The target is a VOC domain-containing protein from Chloroflexota: MPSPLVYFQIATPDTEAARAFYSALFDWKWGEPGGRSQSVDAQGPGDFDPKGSMLQLAEGVAPFVTPWFRVGDLVATVERALALGAQVLIPIRQGATGTHTCLVRGPDGQTLGIVQA

The starting design is an 82-residue minibinder: SEEIKEKLKQELYKIAEEPNLNKKRKKLKKLIKKVKKVSKNPDVVEAYTEYIDDIFDNDDLSDEQKEINAHQLVYYAIDEKI

Computed backbone of the complex, before any changes:
């Protein structure tokens, strides 16, 4: 069973420009109210319907996109990520809902989130 | 300095374990104020308190999404800030 992408963040110092670009390109549905932290529903084919949001960065910070994946065994996945050259940015932790998550940086420098199913 | 960044990251990791979202929000904003005190760009860092509030006030986000967005934002304020 693959580990689906379930959430993404669009981090940018210019949330208005990013919203305009993605709206023109993909016809995404954005949540209300609009703003610096705005949700988006990026509907896809099949059973996947990933949710996203914008994350406001300070002026001058380079923008990035963070994908979040759901996995069956977070501890084992993070151990494999480390063996493959990843760096842990935020260690495995339990959130207010009881869900465990981890933020890592892959060997190519890309950041990704991992959440326990 | 790298020593100060590591100390601030350890504070973030402790705050990340906070189960009460209202307390977490307040602790993250206090941590940003500590980052501001050691920043070369305190006005830029201060803006992150507003961005944290925007995240927690976004009712379209689940509690989990609020947490991961806010933690990541503060991590980058500590690690990649000006």

The site lies mostly on the target's strands. Binder helix 3 runs past target Arg36, Leu55 and Ala58, helix 4 covers target Tyr7, Trp68 and Leu103, and helix 1 meets target Leu89, Ile90 and Arg93. All structures here are computed, and each mutation's effect is inferred from those predictions rather than measured. We compare each mutant with the baseline, the best design so far.

## E17L+L21I

Is E17L+L21I an upgrade? No, it is predicted to be a large downgrade. Binder Glu17 rests against target Arg93, and binder Leu21 against target Ala96. Their replacements only graze target Gln94 and Ala96, respectively. Both positions loosen, so we cannot blame either alone.

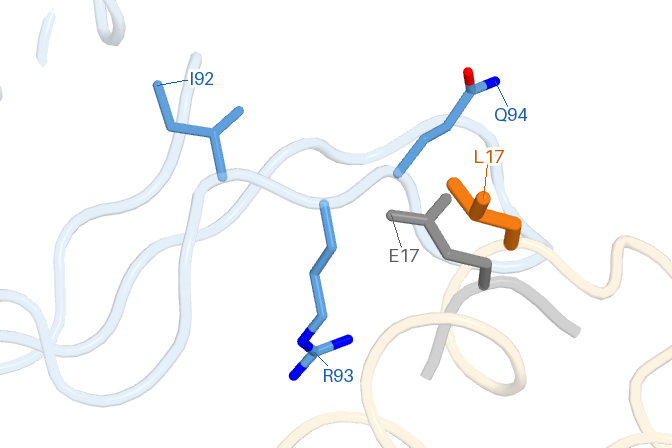
E17L beside target Ile92, Arg93 and Gln94, with the old side chain gray, the new one orange and target residues blue. These views use one predicted model apiece and draw its polar contacts as dashes; the text follows the consensus of the predictions, so the two can differ.

## A47Y

Does A47Y enhance affinity, harm it or leave it alone? It enhances predicted affinity. Binder Ala47 has no steady partner, whereas tyrosine reaches target Ala58, probably covering surface that a methyl group cannot. Binder Asn58 also gains a hydrogen bond to target Ser39. This mutant becomes the baseline.

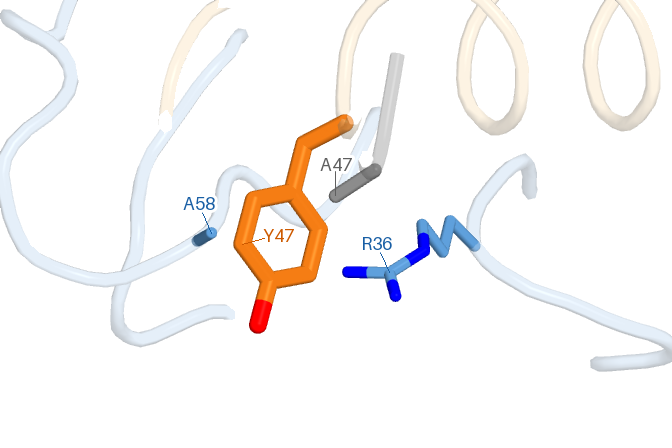
A47Y with target Arg36 and Ala58.

## Y48S

Would Y48S disrupt binding? Yes, modelled binding suffers badly. Binder Tyr48 only brushes target Val61, and serine makes no steady contact, a small loss for such an effect. However, binder Tyr51 rearranges, giving up target Leu57 and Ala58 for other contacts. The ring at 48 may help hold its neighbour in place.

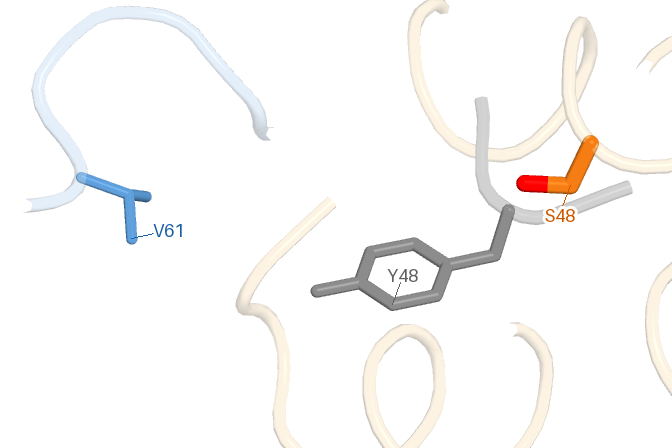
Y48S with target Val61.

## L21Y

Should we expect L21Y to raise or reduce affinity? We expect a sharp reduction. Binder Leu21 sits against target Ala96, but with tyrosine the binder has no reliable placement. The larger ring may not fit beside this target loop.

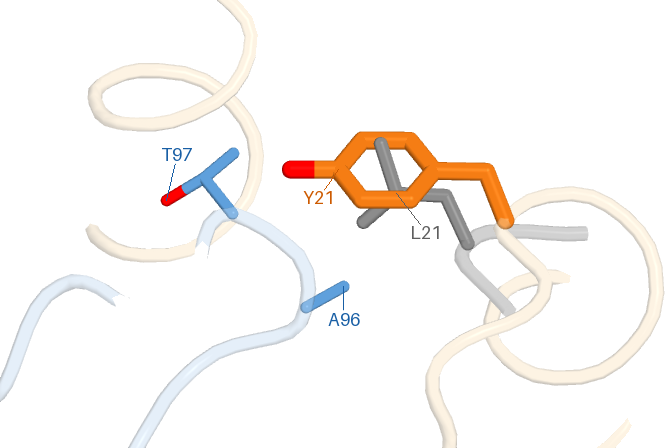
L21Y with target Ala96 and Thr97.

## A16W+I68M+Q72Y+Y75E

Is A16W+I68M+Q72Y+Y75E a step up? No, the prediction is a long step down. In the baseline, binder Ala16, Ile68, Gln72 and Tyr75 touch target residues including Arg93, Trp68, Thr66 and Ile90, respectively. The mutant finds no convincing pose. Added bulk, or a charge against hydrophobic surface, could be responsible.

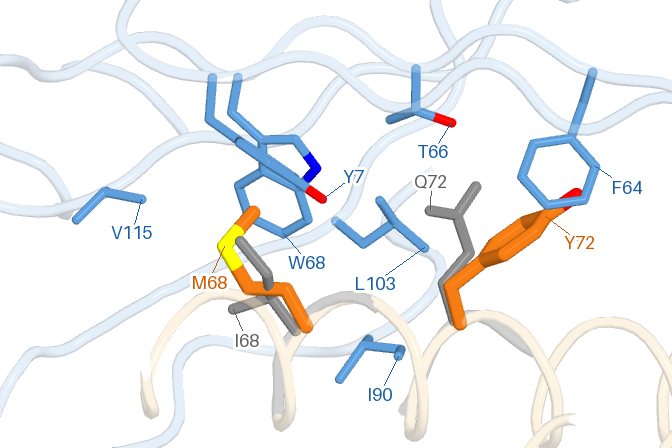
Q72Y and I68M overlaid on the earlier pose, near target Tyr7, Thr66, Trp68 and Leu103.

## E17F

Is E17F enhancing, neutral or detrimental? It is computed to be strongly detrimental. In this baseline, binder Glu17 both lies against target Arg93 and forms a salt bridge with it. Phenylalanine keeps only the packing. Since the mutant carrying Leu17 also fares poorly, the negative charge probably matters.

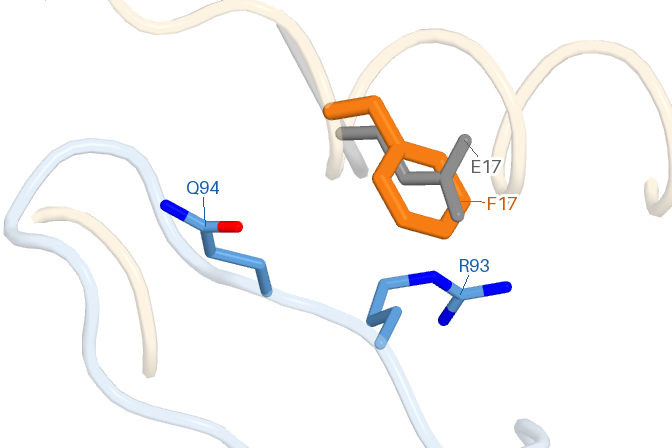
E17F with target Arg93 and Gln94.

## Y47K+E50H+D60Y+E67Q

Would Y47K+E50H+D60Y+E67Q disturb binding? Yes, severely, according to the prediction. No dependable pose emerges, so we see only what is at stake. Binder Tyr47 meets target Ala58, binder Glu50 pairs with target Arg36, binder Asp60 touches target Ser39 and Phe48, and binder Glu67 hydrogen-bonds to the backbone of target Ala96. Removing three acids and adding a lysine may suit this arginine-bearing site poorly.

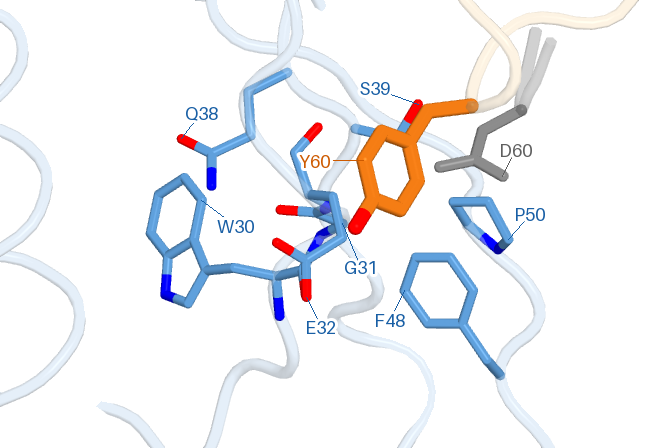
D60Y overlaid on the earlier pose, near target Glu32, Ser39 and Phe48.

## L21I+D54S

Is L21I+D54S expected to strengthen or weaken binding? It is expected to weaken it greatly. Binder Leu21 contacts target Ala96, while binder Asp54 holds target Arg36 through a salt bridge and a backbone hydrogen bond. The mutant's placement is uncertain, and this pair cannot tell us which mutation costs more.

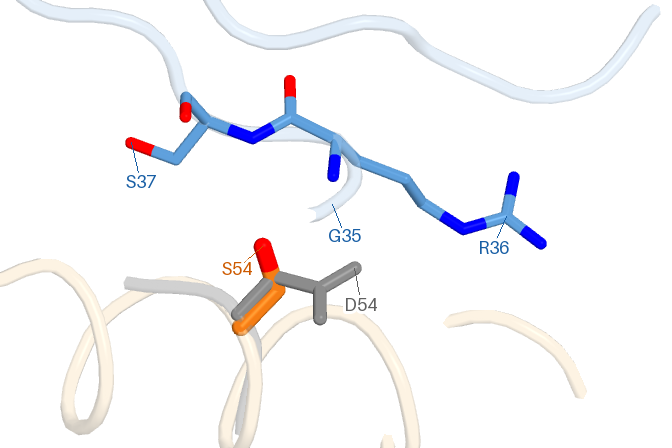
D54S overlaid on the earlier pose, near target Gly35, Arg36 and Ser37.

## A16V+V44I

Is A16V+V44I an upgrade? Yes, a predicted upgrade. Binder position 16 still leans on target Arg93, and position 44 still just skims target Val61. Elsewhere, binder Glu67 gains a hydrogen bond to the backbone of target Thr97. Slightly larger hydrophobic side chains may fit more snugly, though the contacts offer no clear explanation. Both mutations join the baseline.

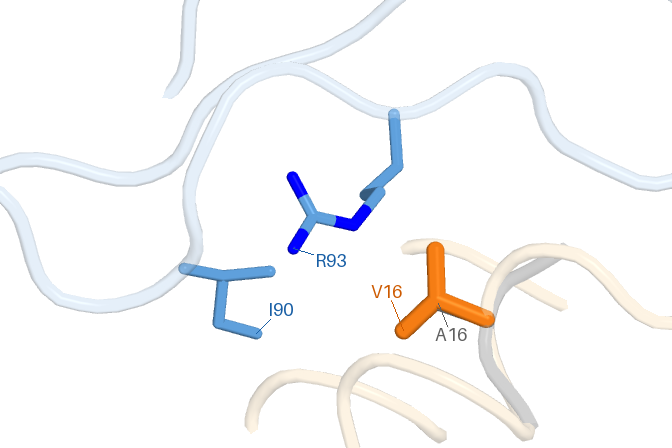
A16V with target Ile90 and Arg93.

## D63E+Q65T

Does D63E+Q65T help affinity, hurt it or do neither? It hurts computed affinity considerably. Binder position 63 stays at the fringe of target Thr97, and position 65 stays against target Tyr7. A hydrogen bond to target Ser39 passes from binder Asn58 to binder Asp60. These small differences do not explain the loss.

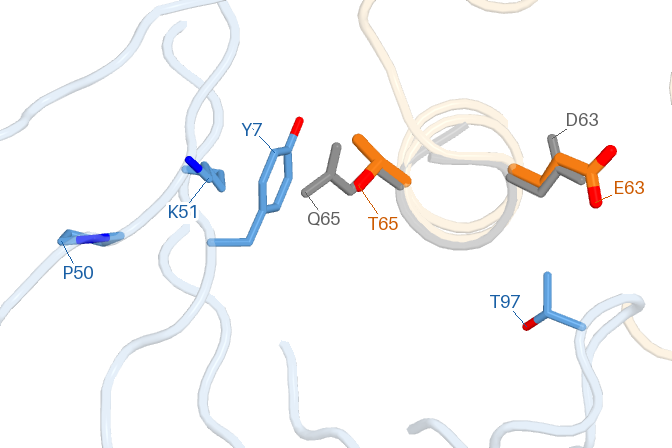
Q65T and D63E with target Tyr7, Pro50, Lys51 and Thr97.

## E50K+N58T+L61P+Y75H

Would E50K+N58T+L61P+Y75H disrupt binding? Yes, a major disruption is predicted, with no trustworthy pose. Lysine replaces binder Glu50, a salt-bridge partner of target Arg36, and may be repelled. Binder Asn58's hydrogen bonds to target Ser37 and Ser39 are also at risk, as is binder Tyr75's packing against target Leu89 and Ile90. Proline could distort the binder loop, but we cannot separate these effects.

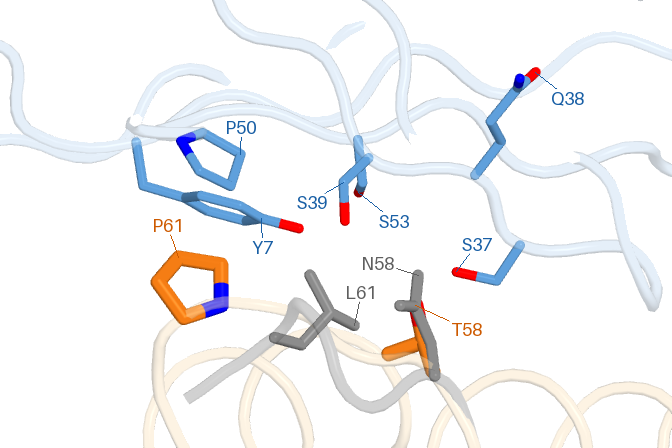
N58T and L61P overlaid on the earlier pose, near target Tyr7, Ser37 and Ser39.

## Y51L+D54N+N58S+L73K

Should affinity rise or fall with Y51L+D54N+N58S+L73K? It is expected to fall steeply. Binder Tyr51 spans target Arg36, Leu55 and Leu57, binder Asp54 and Asn58 bond to target Arg36 and Ser37, and binder Leu73 touches target Leu55 and Phe64. The mutant cannot be placed with confidence. Lysine against that last hydrophobic pair is one plausible cause among several.

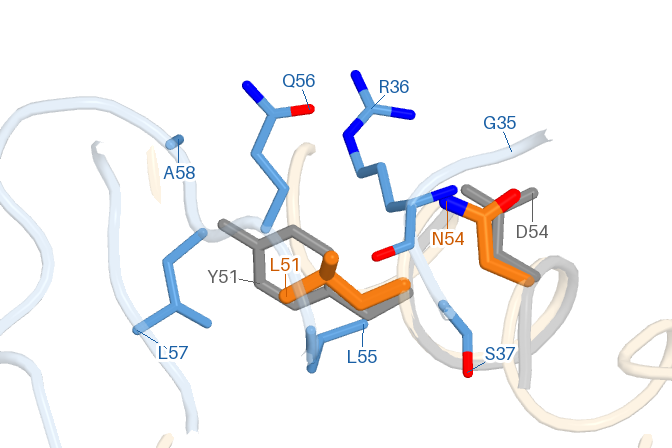
Y51L and D54N overlaid on the earlier pose, near target Arg36, Leu55, Leu57 and Ala58.

## D54S+I55E+N69D+Y76L

Is D54S+I55E+N69D+Y76L an improvement? Yes, it is predicted to be one. Binder Ser54 gives up the salt bridge to target Arg36 but keeps the backbone hydrogen bond. Binder Glu55 hydrogen-bonds to target Ser37, which isoleucine hardly reaches. Binder Asp69 retains a hydrogen bond to target Tyr7 but not Gln9, and binder Leu76 stays on target Phe64 without the bond to target Thr111.

The new polar contact may offset these losses, though no mutation is isolated. D54S, seen earlier with L21I, is evidently tolerable in this company. All four enter the baseline.

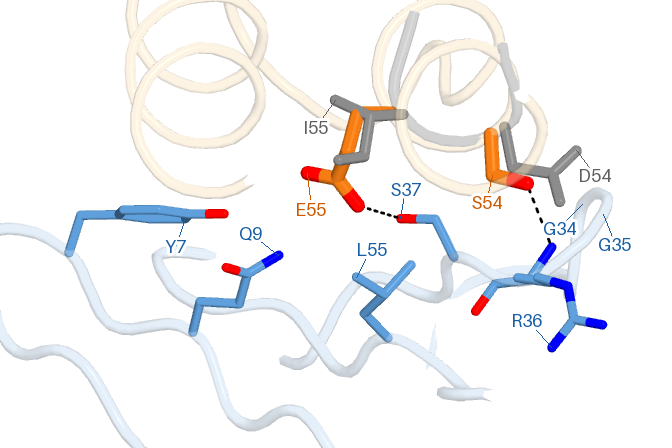
D54S and I55E with target Gly35, Arg36, Ser37 and Leu55.

## L12E

Would you class L12E as enhancing, neutral or detrimental? It is modelled as highly detrimental. Binder Leu12 scarcely meets target Ile90, while glutamate forms a salt bridge with target Arg93. But the pose shifts, and binder Tyr13 loses its hydrogen bond to target Leu89 and its packing against target Ile90 and Pro91. The new bridge apparently costs more than it brings.

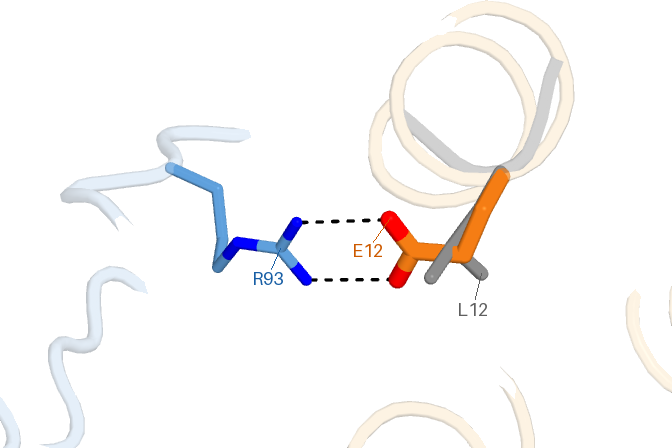
L12E with target Arg93, the old binder overlaid on the new pose.

## Y13A+Y75R

Would Y13A+Y75R interfere with binding? Yes, predicted binding is far weaker. Both binder tyrosines cover target Leu89 and Ile90, and without them no pose is convincing. Alanine is probably too small for this hydrophobic patch, or arginine too polar, or both.

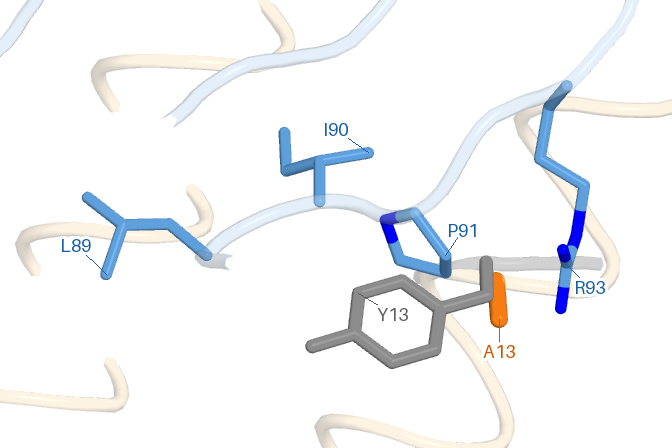
Y13A overlaid on the earlier pose, near target Leu89, Ile90 and Pro91.

## Y13W+D60S+I68Y+Y75V

Is Y13W+D60S+I68Y+Y75V expected to enhance or reduce affinity? It is expected to reduce it. Binder Trp13 and Val75 keep most of the old contacts, and binder Tyr68 adds target Thr101 and Val115. However, binder Ser60 loses the hydrogen bond to target Ser39, and binder Tyr51 lets go of target Leu57 and Ala58. Those losses may outweigh the extra packing.

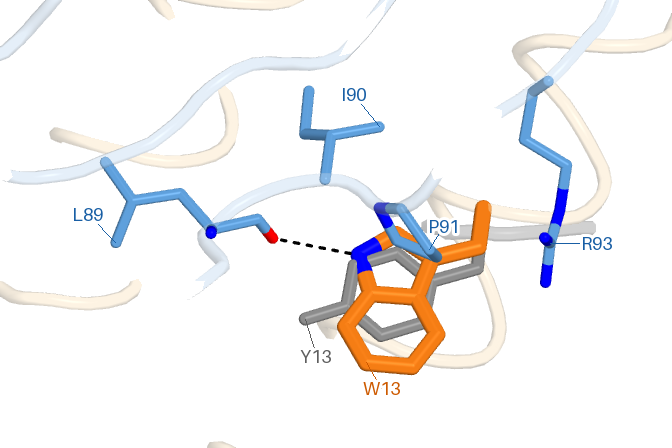
Y13W with target Leu89, Ile90, Pro91 and Arg93.

## What this target wants

The best design carries A16V+V44I+A47Y+D54S+I55E+N69D+Y76L and is predicted to bind far better than the start: SEEIKEKLKQELYKIVEEPNLNKKRKKLKKLIKKVKKVSKNPDIVEYYTEYIDSEFDNDDLSDEQKEIDAHQLVYLAIDEKI

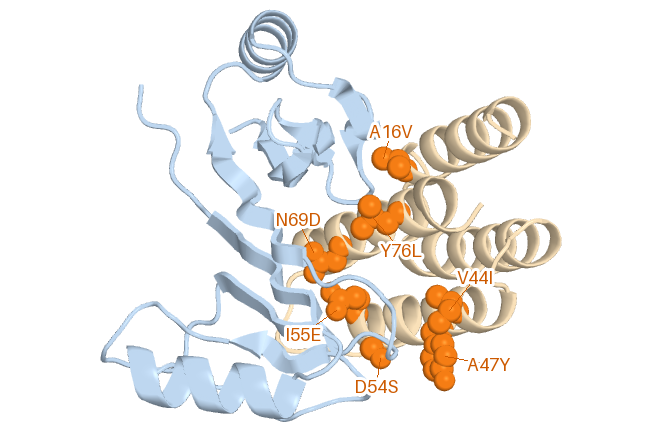
The final complex, with the target pale blue, the binder pale orange and side chains that differ from the start as orange spheres.

The predictions favor tyrosines at binder positions 47 and 51, near target Arg36 and Ala58, and at 13 and 75, over target Leu89 and Ile90. Only Tyr47 is isolated as a gain. Binder Val16, Leu21, Ile44, Ile68, Leu73 and Leu76 supply aliphatic packing.

They also favor acids facing the target's arginines: binder Glu17 at target Arg93 and, less certainly, binder Glu50 at target Arg36. Polar binder residues at 54, 55, 58 and 60 hydrogen-bond along target Arg36 to Ser39, while binder Glu67, Asp69 and Gln72 bond to target Ala96, Tyr7 and Thr66, respectively.

They argue against a hydrophobic residue at binder position 17, tyrosine at 21, glutamate at 12 and serine at 48. The last two suggest that a residue with little target contact can still support those that carry the interface.